# A minibinder for a nuclear transport factor 2 family protein

The starting design was a 66-residue minibinder that laid two helices and their connecting loop against the β-strands of its target, a nuclear transport factor 2 family protein from Nocardia wallacei. All structures and outcomes here were computed, and none was measured in an experiment.

Target sequence: MNSEPVDIITRIRDAANAGDISELIGLYSSDIEYEDTAMRRNMRGLQETRDYLSPWIDRVDNFHMEIKACCASEGCGAFFWSYQGTILGDMPGLPPVKAGGVPFRLRGISFLRFNGNGKISFQIDSWNAADLTDQLAT

Starting binder: MTEDEEEFLEFIKSLLESEKAGDGKFTREEILAAAQAFLFAMQAEDEGASESAQAELKEIIELLSK

Predicted structure:
């Protein structure tokens, strides 16, 4: 039984790296509020959150996430991450991806709040969307 | 200060402004956790983080820790 914030952050990384969208979504509460400030997107509930996260797994080859640092407190946590891989198809809200795909590397921060059952009930991400757009334009 | 450091520092400051406004979105403890994670990440950089960014972040951490 793992409800510690650092354990949950580690499971996010492992699920994402395994391409396991079902395991990843299982970490979230049914009333999750998920905000991505870089993409200016707000998702409510598991279906919208799944729809937002799936392209990052499904349309990226060799997706790899690292946790650069994390810190946790009671009921919350934050972590700095890096993502890399090759985007193989168009991503919602981003410029078209040229044939053959585009390798990329991003860094960002996520803040998480947990409910009393150890599920993520709130997440907010911050990263530089212009950096990704520039990489896609190469 | 790099663009990434500016972006992430502005993110932390926005959380602090939200708490200061009393809108109920973030607690001081939550903001402290985010600021500490950022400081740890900056200190772990192979290229080193800017001293001004670290100083601003340490000031925020000090304020939240009192």
């Amino acid at each position: 039984m793992n409800s510690e914030p650092v354990d949950i952050i580690t499971r996010i990384r492992d699920a994402a790296n395994a391409g396991d969208i079902s395991e990843l979504i299982g970490l979230y509460s049914s009333d999750i509020e998920y905000e991505d400030t870089a993409m200016r997107r707000n998702m409510r509930g598991l279906q919208e959150t799944r729809d937002y996260l799936s392209p990052w797994i499904d349309r990226v080859d060799n997706f790899h996430m690292e946790i650069k640092a994390c810190c946790a407190s009671e009921g919350c946590g934050a972590f700095f991450w890096s993502y890399q891989g090759t985007i193989l198809g168009d991503m919602p809200g981003l410029p078209p991806v040229k044939a053959g795909g585009v390798p990329f590397r991003l860094r960002g921060i996520s803040f998480l709040r947990f409910n009393g059952n150890g599920k993520i009930s709130f997440q907010i991400d911050s990263w530089n969307a212009a950096d990704l757009t520039d990489q896609l334009a190469t | 200060m790099t663009e990434d450091e500016e972006e992430f520092l502005e993110f932390i400051k926005s959380l602090l402004e939200s708490e200061k406004a009393g809108d109920g979105k973030f607690t001081r403890e939550e903001i402290l956790a985010a600021a500490q994670a950022f400081l740890f990440a900056m200190q772990a950089e192979d290229e080193g983080a800017s001293e001004s960014a670290q100083a601003e972040l340490k000031e925020i951490i000090e304020l939240l820790s009192k």

From the binder's first helix, F8 rested on target F80, G108 and I109, and F11 on target I109, I124 and S126. In the loop, K25 made a backbone hydrogen bond to target R113, and F26 lay against target F111 and F122. Along the second helix, E30 met target C76 and F111, Q36 and F40 met C71, A37 met C70 and A78, and F38 and A41 met F80. Salt bridges joined binder D4 and E45 to target R107, and binder E30 to target R113.

Each round was built on, and compared with, the best design so far, called the reference.

Round 1. F11L, in the first helix, came out far behind the starting design in the prediction. The phenylalanine had covered target I109, I124 and S126, and with leucine the binder could not be placed reliably. Leucine is also hydrophobic, so the ring's reach or flat shape probably mattered.

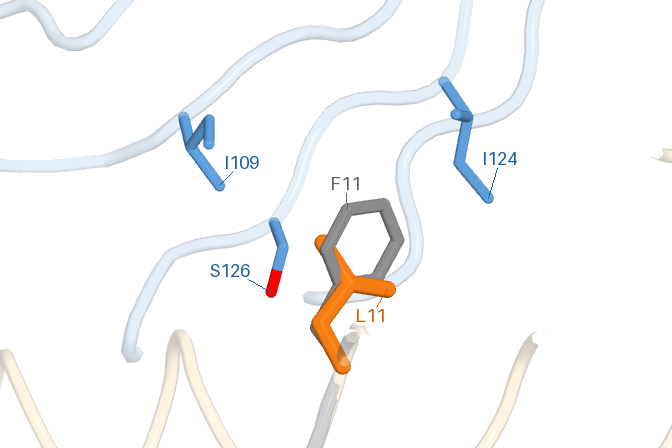
F11L beside target I109, I124 and S126, with the old side chain gray, the new one orange and target residues blue. Throughout, dashed lines are the polar contacts of just the one model drawn; some don't hold up in repeat predictions, and the text doesn't count them.

Round 2. The loop swap K25I also fell far behind. Its modelled position on the target was uncertain, whereas K25 had hydrogen-bonded to target R113. A backbone bond does not require lysine, but a β-branched isoleucine may have disfavored the loop shape that presented it.

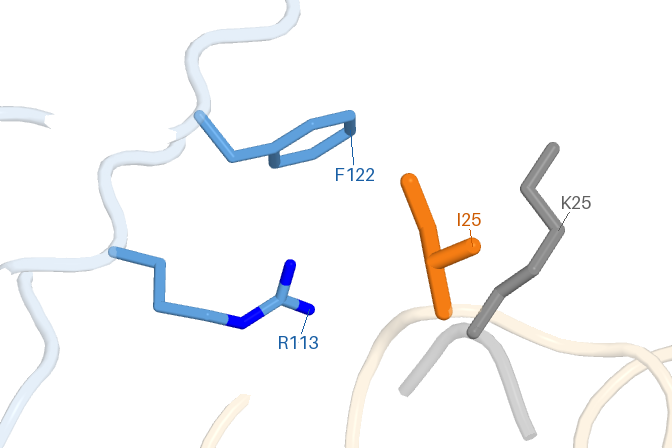
K25I laid onto the earlier design's pose, near target R113 and F122.

Round 3. With A37W, in the second helix, the prediction put the design far behind. Alanine had fitted against target C70 and A78, and no dependable complex emerged with tryptophan. The helix likely ran too close to the strands there to admit a large ring.

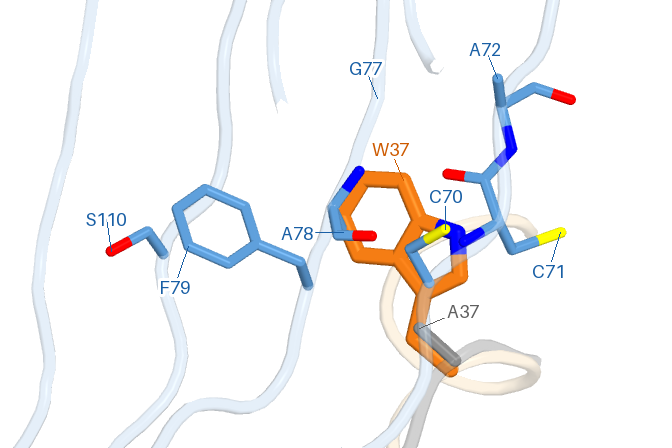
A37W overlaid on the earlier pose, with target C70, C71, A72, G77, A78, F79 and S110.

Round 4. A33G/A41D, both in the second helix, finished far behind. A33 had only grazed target C71, S73, C76 and A78, while A41 had rested on target F80, and the variant had no clear placement. Glycine may have loosened the helix, or aspartate may have pressed a charge against an aromatic ring, but this round could not separate the two.

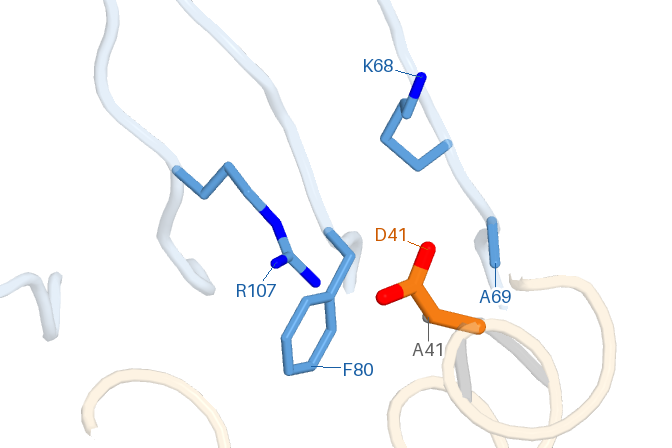
A41D overlaid on the earlier pose, with target K68, A69, F80 and R107.

Round 5. A33V, in the second helix, came out far ahead in the prediction and became the reference. Where alanine had scarcely reached the surface, valine nestled against target C71, A72, S73, C76, G77 and A78. Its extra methyl groups apparently filled a shallow hollow, outweighing the contact that binder A37 lost with target C70.

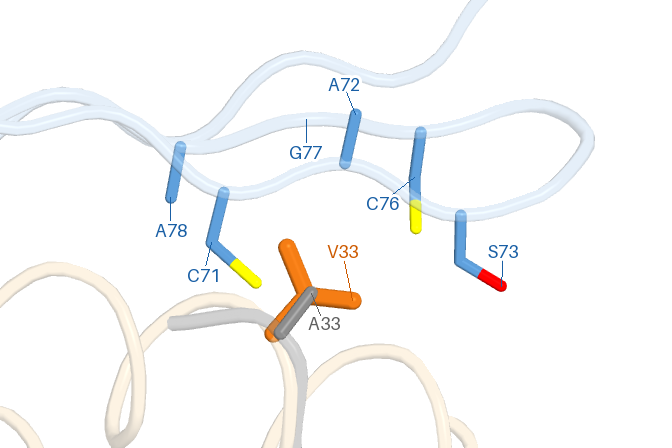
A33V among target C71, A72, S73, C76, G77 and A78.

Round 6. F8W/V33W, one swap in each helix, landed far behind the new reference. F8 had been lying on target F80, R107 and G108, and V33 in the hollow between target C71 and A78. With both enlarged, no trustworthy arrangement was found. Crowding was a plausible cause, though either tryptophan could have been responsible.

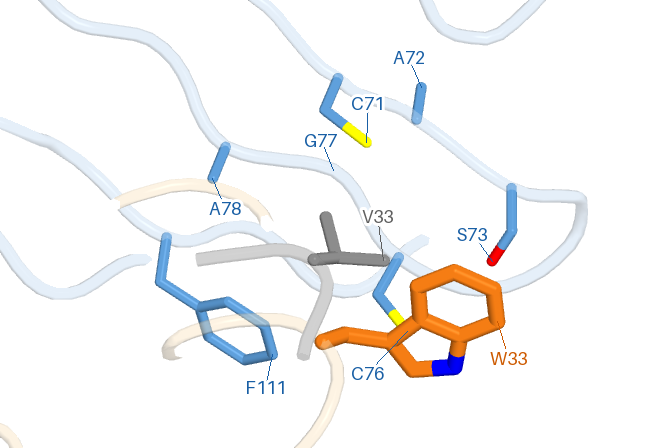
V33W with target C71, A72, S73, C76, G77, A78 and F111.

Round 7. F26Y, in the loop, came out about level with the reference and was not kept. Tyrosine lay on target F111 and F122 as phenylalanine had, and binder F8 picked up target S126. The ring seemed to do the work, with the hydroxyl merely tolerated.

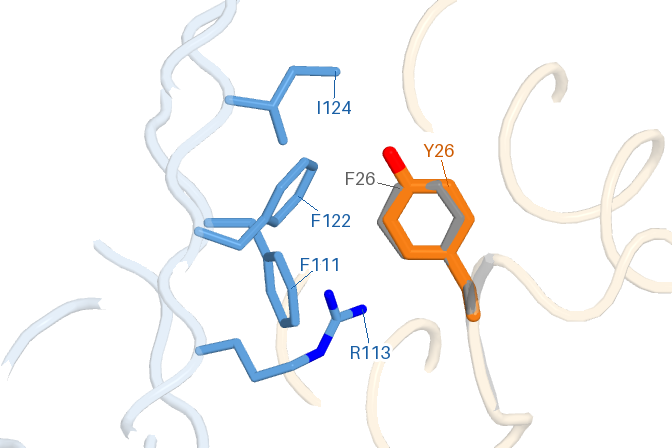
F26Y with target F111, R113, F122 and I124.

Round 8. The prediction placed A34I, in the second helix, ahead, and it joined A33V in the reference. Alanine had brushed target A78, I109 and F111, whereas isoleucine sat firmly on A78 and F111, probably closing a hydrophobic gap. Elsewhere, binder F26 gained target I124 and A37 regained target C70, while binder F8 lost target R107 and E30 lost target C76.

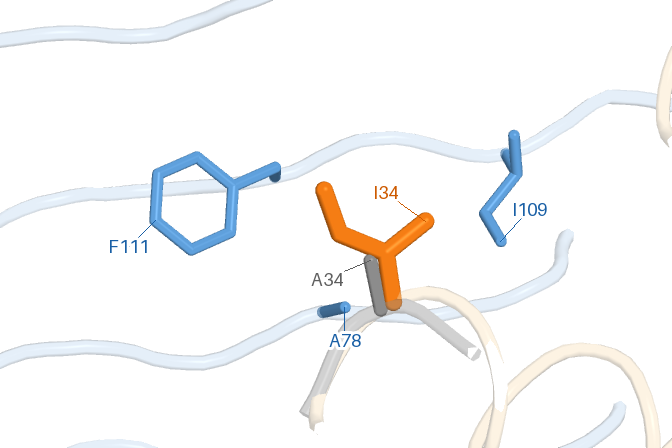
A34I with target A78, I109 and F111.

Round 9. E45S, in the loop after the second helix, left the prediction essentially unchanged and was set aside. Although E45 had paired with target R107 at the start, it had no steady partner in this reference, and serine found none either. There was apparently little to lose, and binder D4 gained packing against target R107.

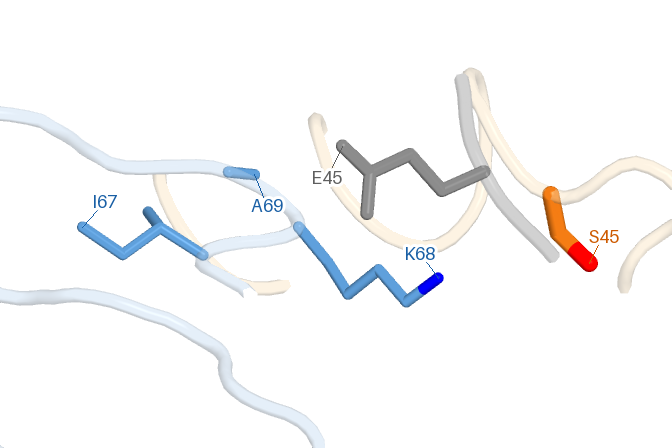
E45S with target I67, K68 and A69.

Round 10. E30L, early in the second helix, dropped far behind. Glutamate had leaned on target F111 while forming a salt bridge with target R113, and the leucine variant had no reliable docked position. Leucine could offer packing but no charge, which suggested that the salt bridge mattered.

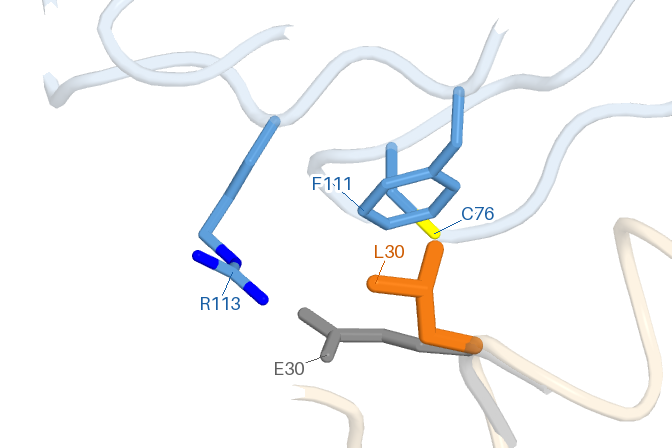
E30L overlaid on the earlier pose, with target C76, F111 and R113.

Round 11. For V33G, in the second helix, the predicted result was far behind the reference. Valine had been touching target C71, A72, S73, G77 and A78, and without it the binder's placement became uncertain. Glycine presumably emptied the hollow and may also have weakened the helix.

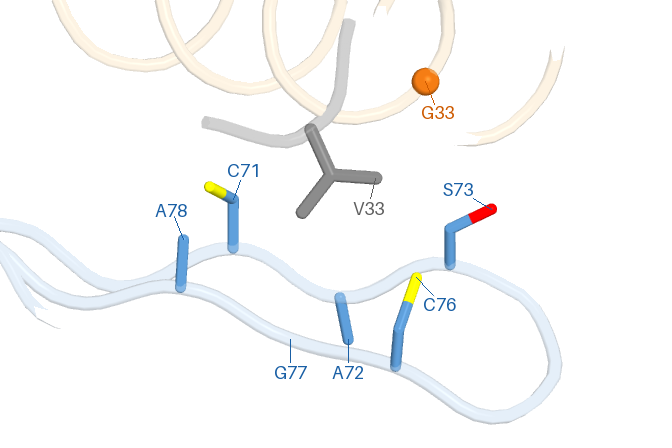
V33G with target C71, A72, S73, C76, G77 and A78.

Round 12. E30F, in the same helix, trailed far behind too. It removed the acid that paired with target R113, and no convincing complex formed, even though target F111 offered a possible ring partner. Together with E30L, this implied that hydrophobic bulk could not stand in for the charge.

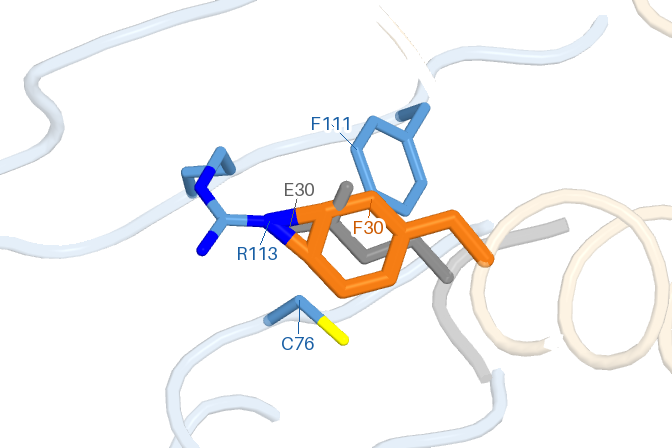
E30F with target C76, F111 and R113.

Round 13. A37Y/E45K, in the second helix and the following loop, came out far behind in the prediction. A37 had sat against target C70 and A78, E45 had lacked a steady contact, and the variant could not be positioned with confidence. Given A37W, crowding by tyrosine was the likelier cause, but the charge reversal was not tested alone.

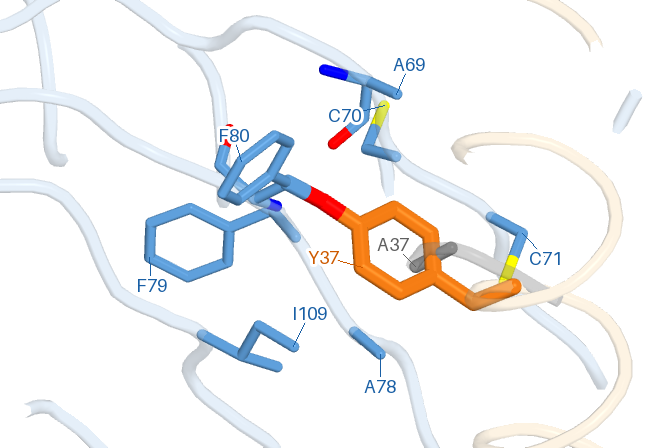
A37Y with target A69, C70, C71, A78, F79, F80 and I109.

Round 14. E7N/F38Y, one swap in each helix, moved ahead in the prediction, and both were carried forward. E7 had skimmed target W127, and N7 lightly touched target S126, W127 and N128. Y38 kept the contact with target F80 and also reached target I109, while binder F11 lost I109 and V33 lost target S73. The longer aromatic side chain or the removal of a negative charge may have helped, but neither swap was isolated.

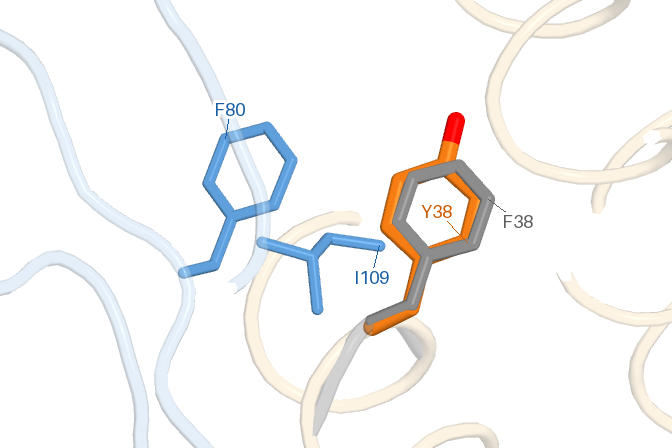
F38Y with target F80 and I109.

Round 15. F26Y, repeated on this reference, again finished about even and was not adopted. The loop tyrosine held target F111 and F122 but lacked phenylalanine's contact with target I124, which therefore seemed dispensable.

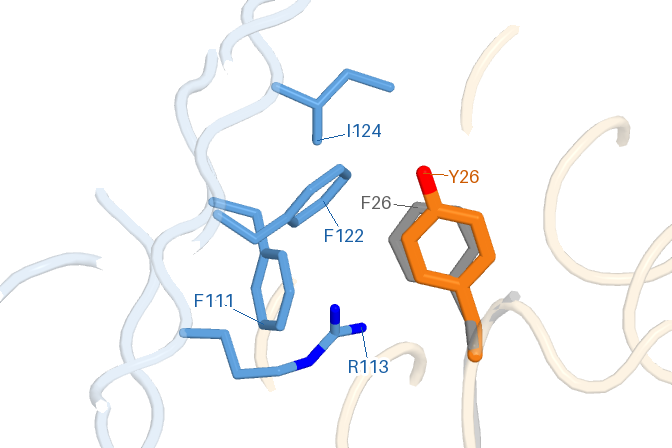
F26Y beside target F111, R113, F122 and I124.

Round 16. K13Y/F26Y roughly tied with the reference, which stayed in place. Position 13, in the first helix, had no lasting contact with the target as either lysine or tyrosine. Y26 again lay on target F111 and F122 without I124, so adding K13Y appeared to change little.

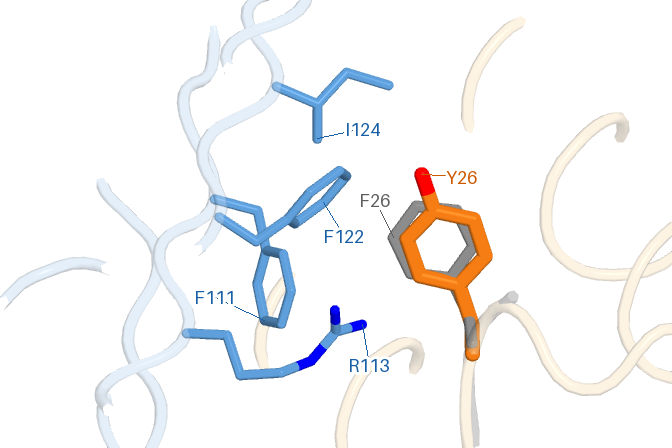
F26Y, from K13Y/F26Y, with target F111, R113, F122 and I124.

The best design overall came from round 14 and carried E7N/A33V/A34I/F38Y. It came out far ahead of the start in the prediction, with a confidently modelled interface.

Final binder: MTEDEENFLEFIKSLLESEKAGDGKFTREEILVIAQAYLFAMQAEDEGASESAQAELKEIIELLSK

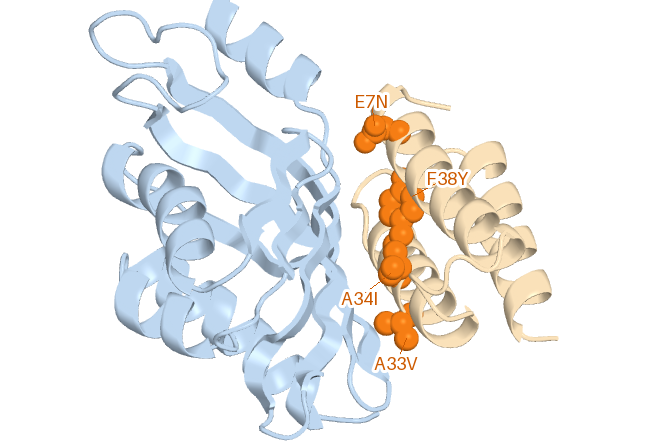
The whole final complex, with the target pale blue, the binder pale orange and side chains that differ from the start as orange spheres.

Against this target, the predictions favored a closely fitted hydrophobic face bordered by acidic residues. The clearest gains came from medium, branched side chains on the binder's second helix: valine at 33, between target C71 and A78, and isoleucine at 34, on target A78 and F111. Nearby, position 37 fared best as a small alanine.

Aromatic rings at binder positions 8, 11, 26 and 38 covered much of the remaining strand surface. Position 11 preferred phenylalanine to leucine, 26 accepted phenylalanine or tyrosine, and tyrosine at 38 was favored in company with N7. The predictions also favored keeping binder E30 and K25 by target R113, with K25 additionally pairing with target E35 in the final model. Binder D4 and E45 both paired with target R107 there, although E45 had earlier been replaceable.

The swaps to avoid were glycine at 33, a large ring at 37, hydrophobic replacements at 30, isoleucine at 25 and leucine at 11. Aspartate at 41 and tryptophan at 8 or 33 remained suspect, having been tried only in pairs that fell far behind.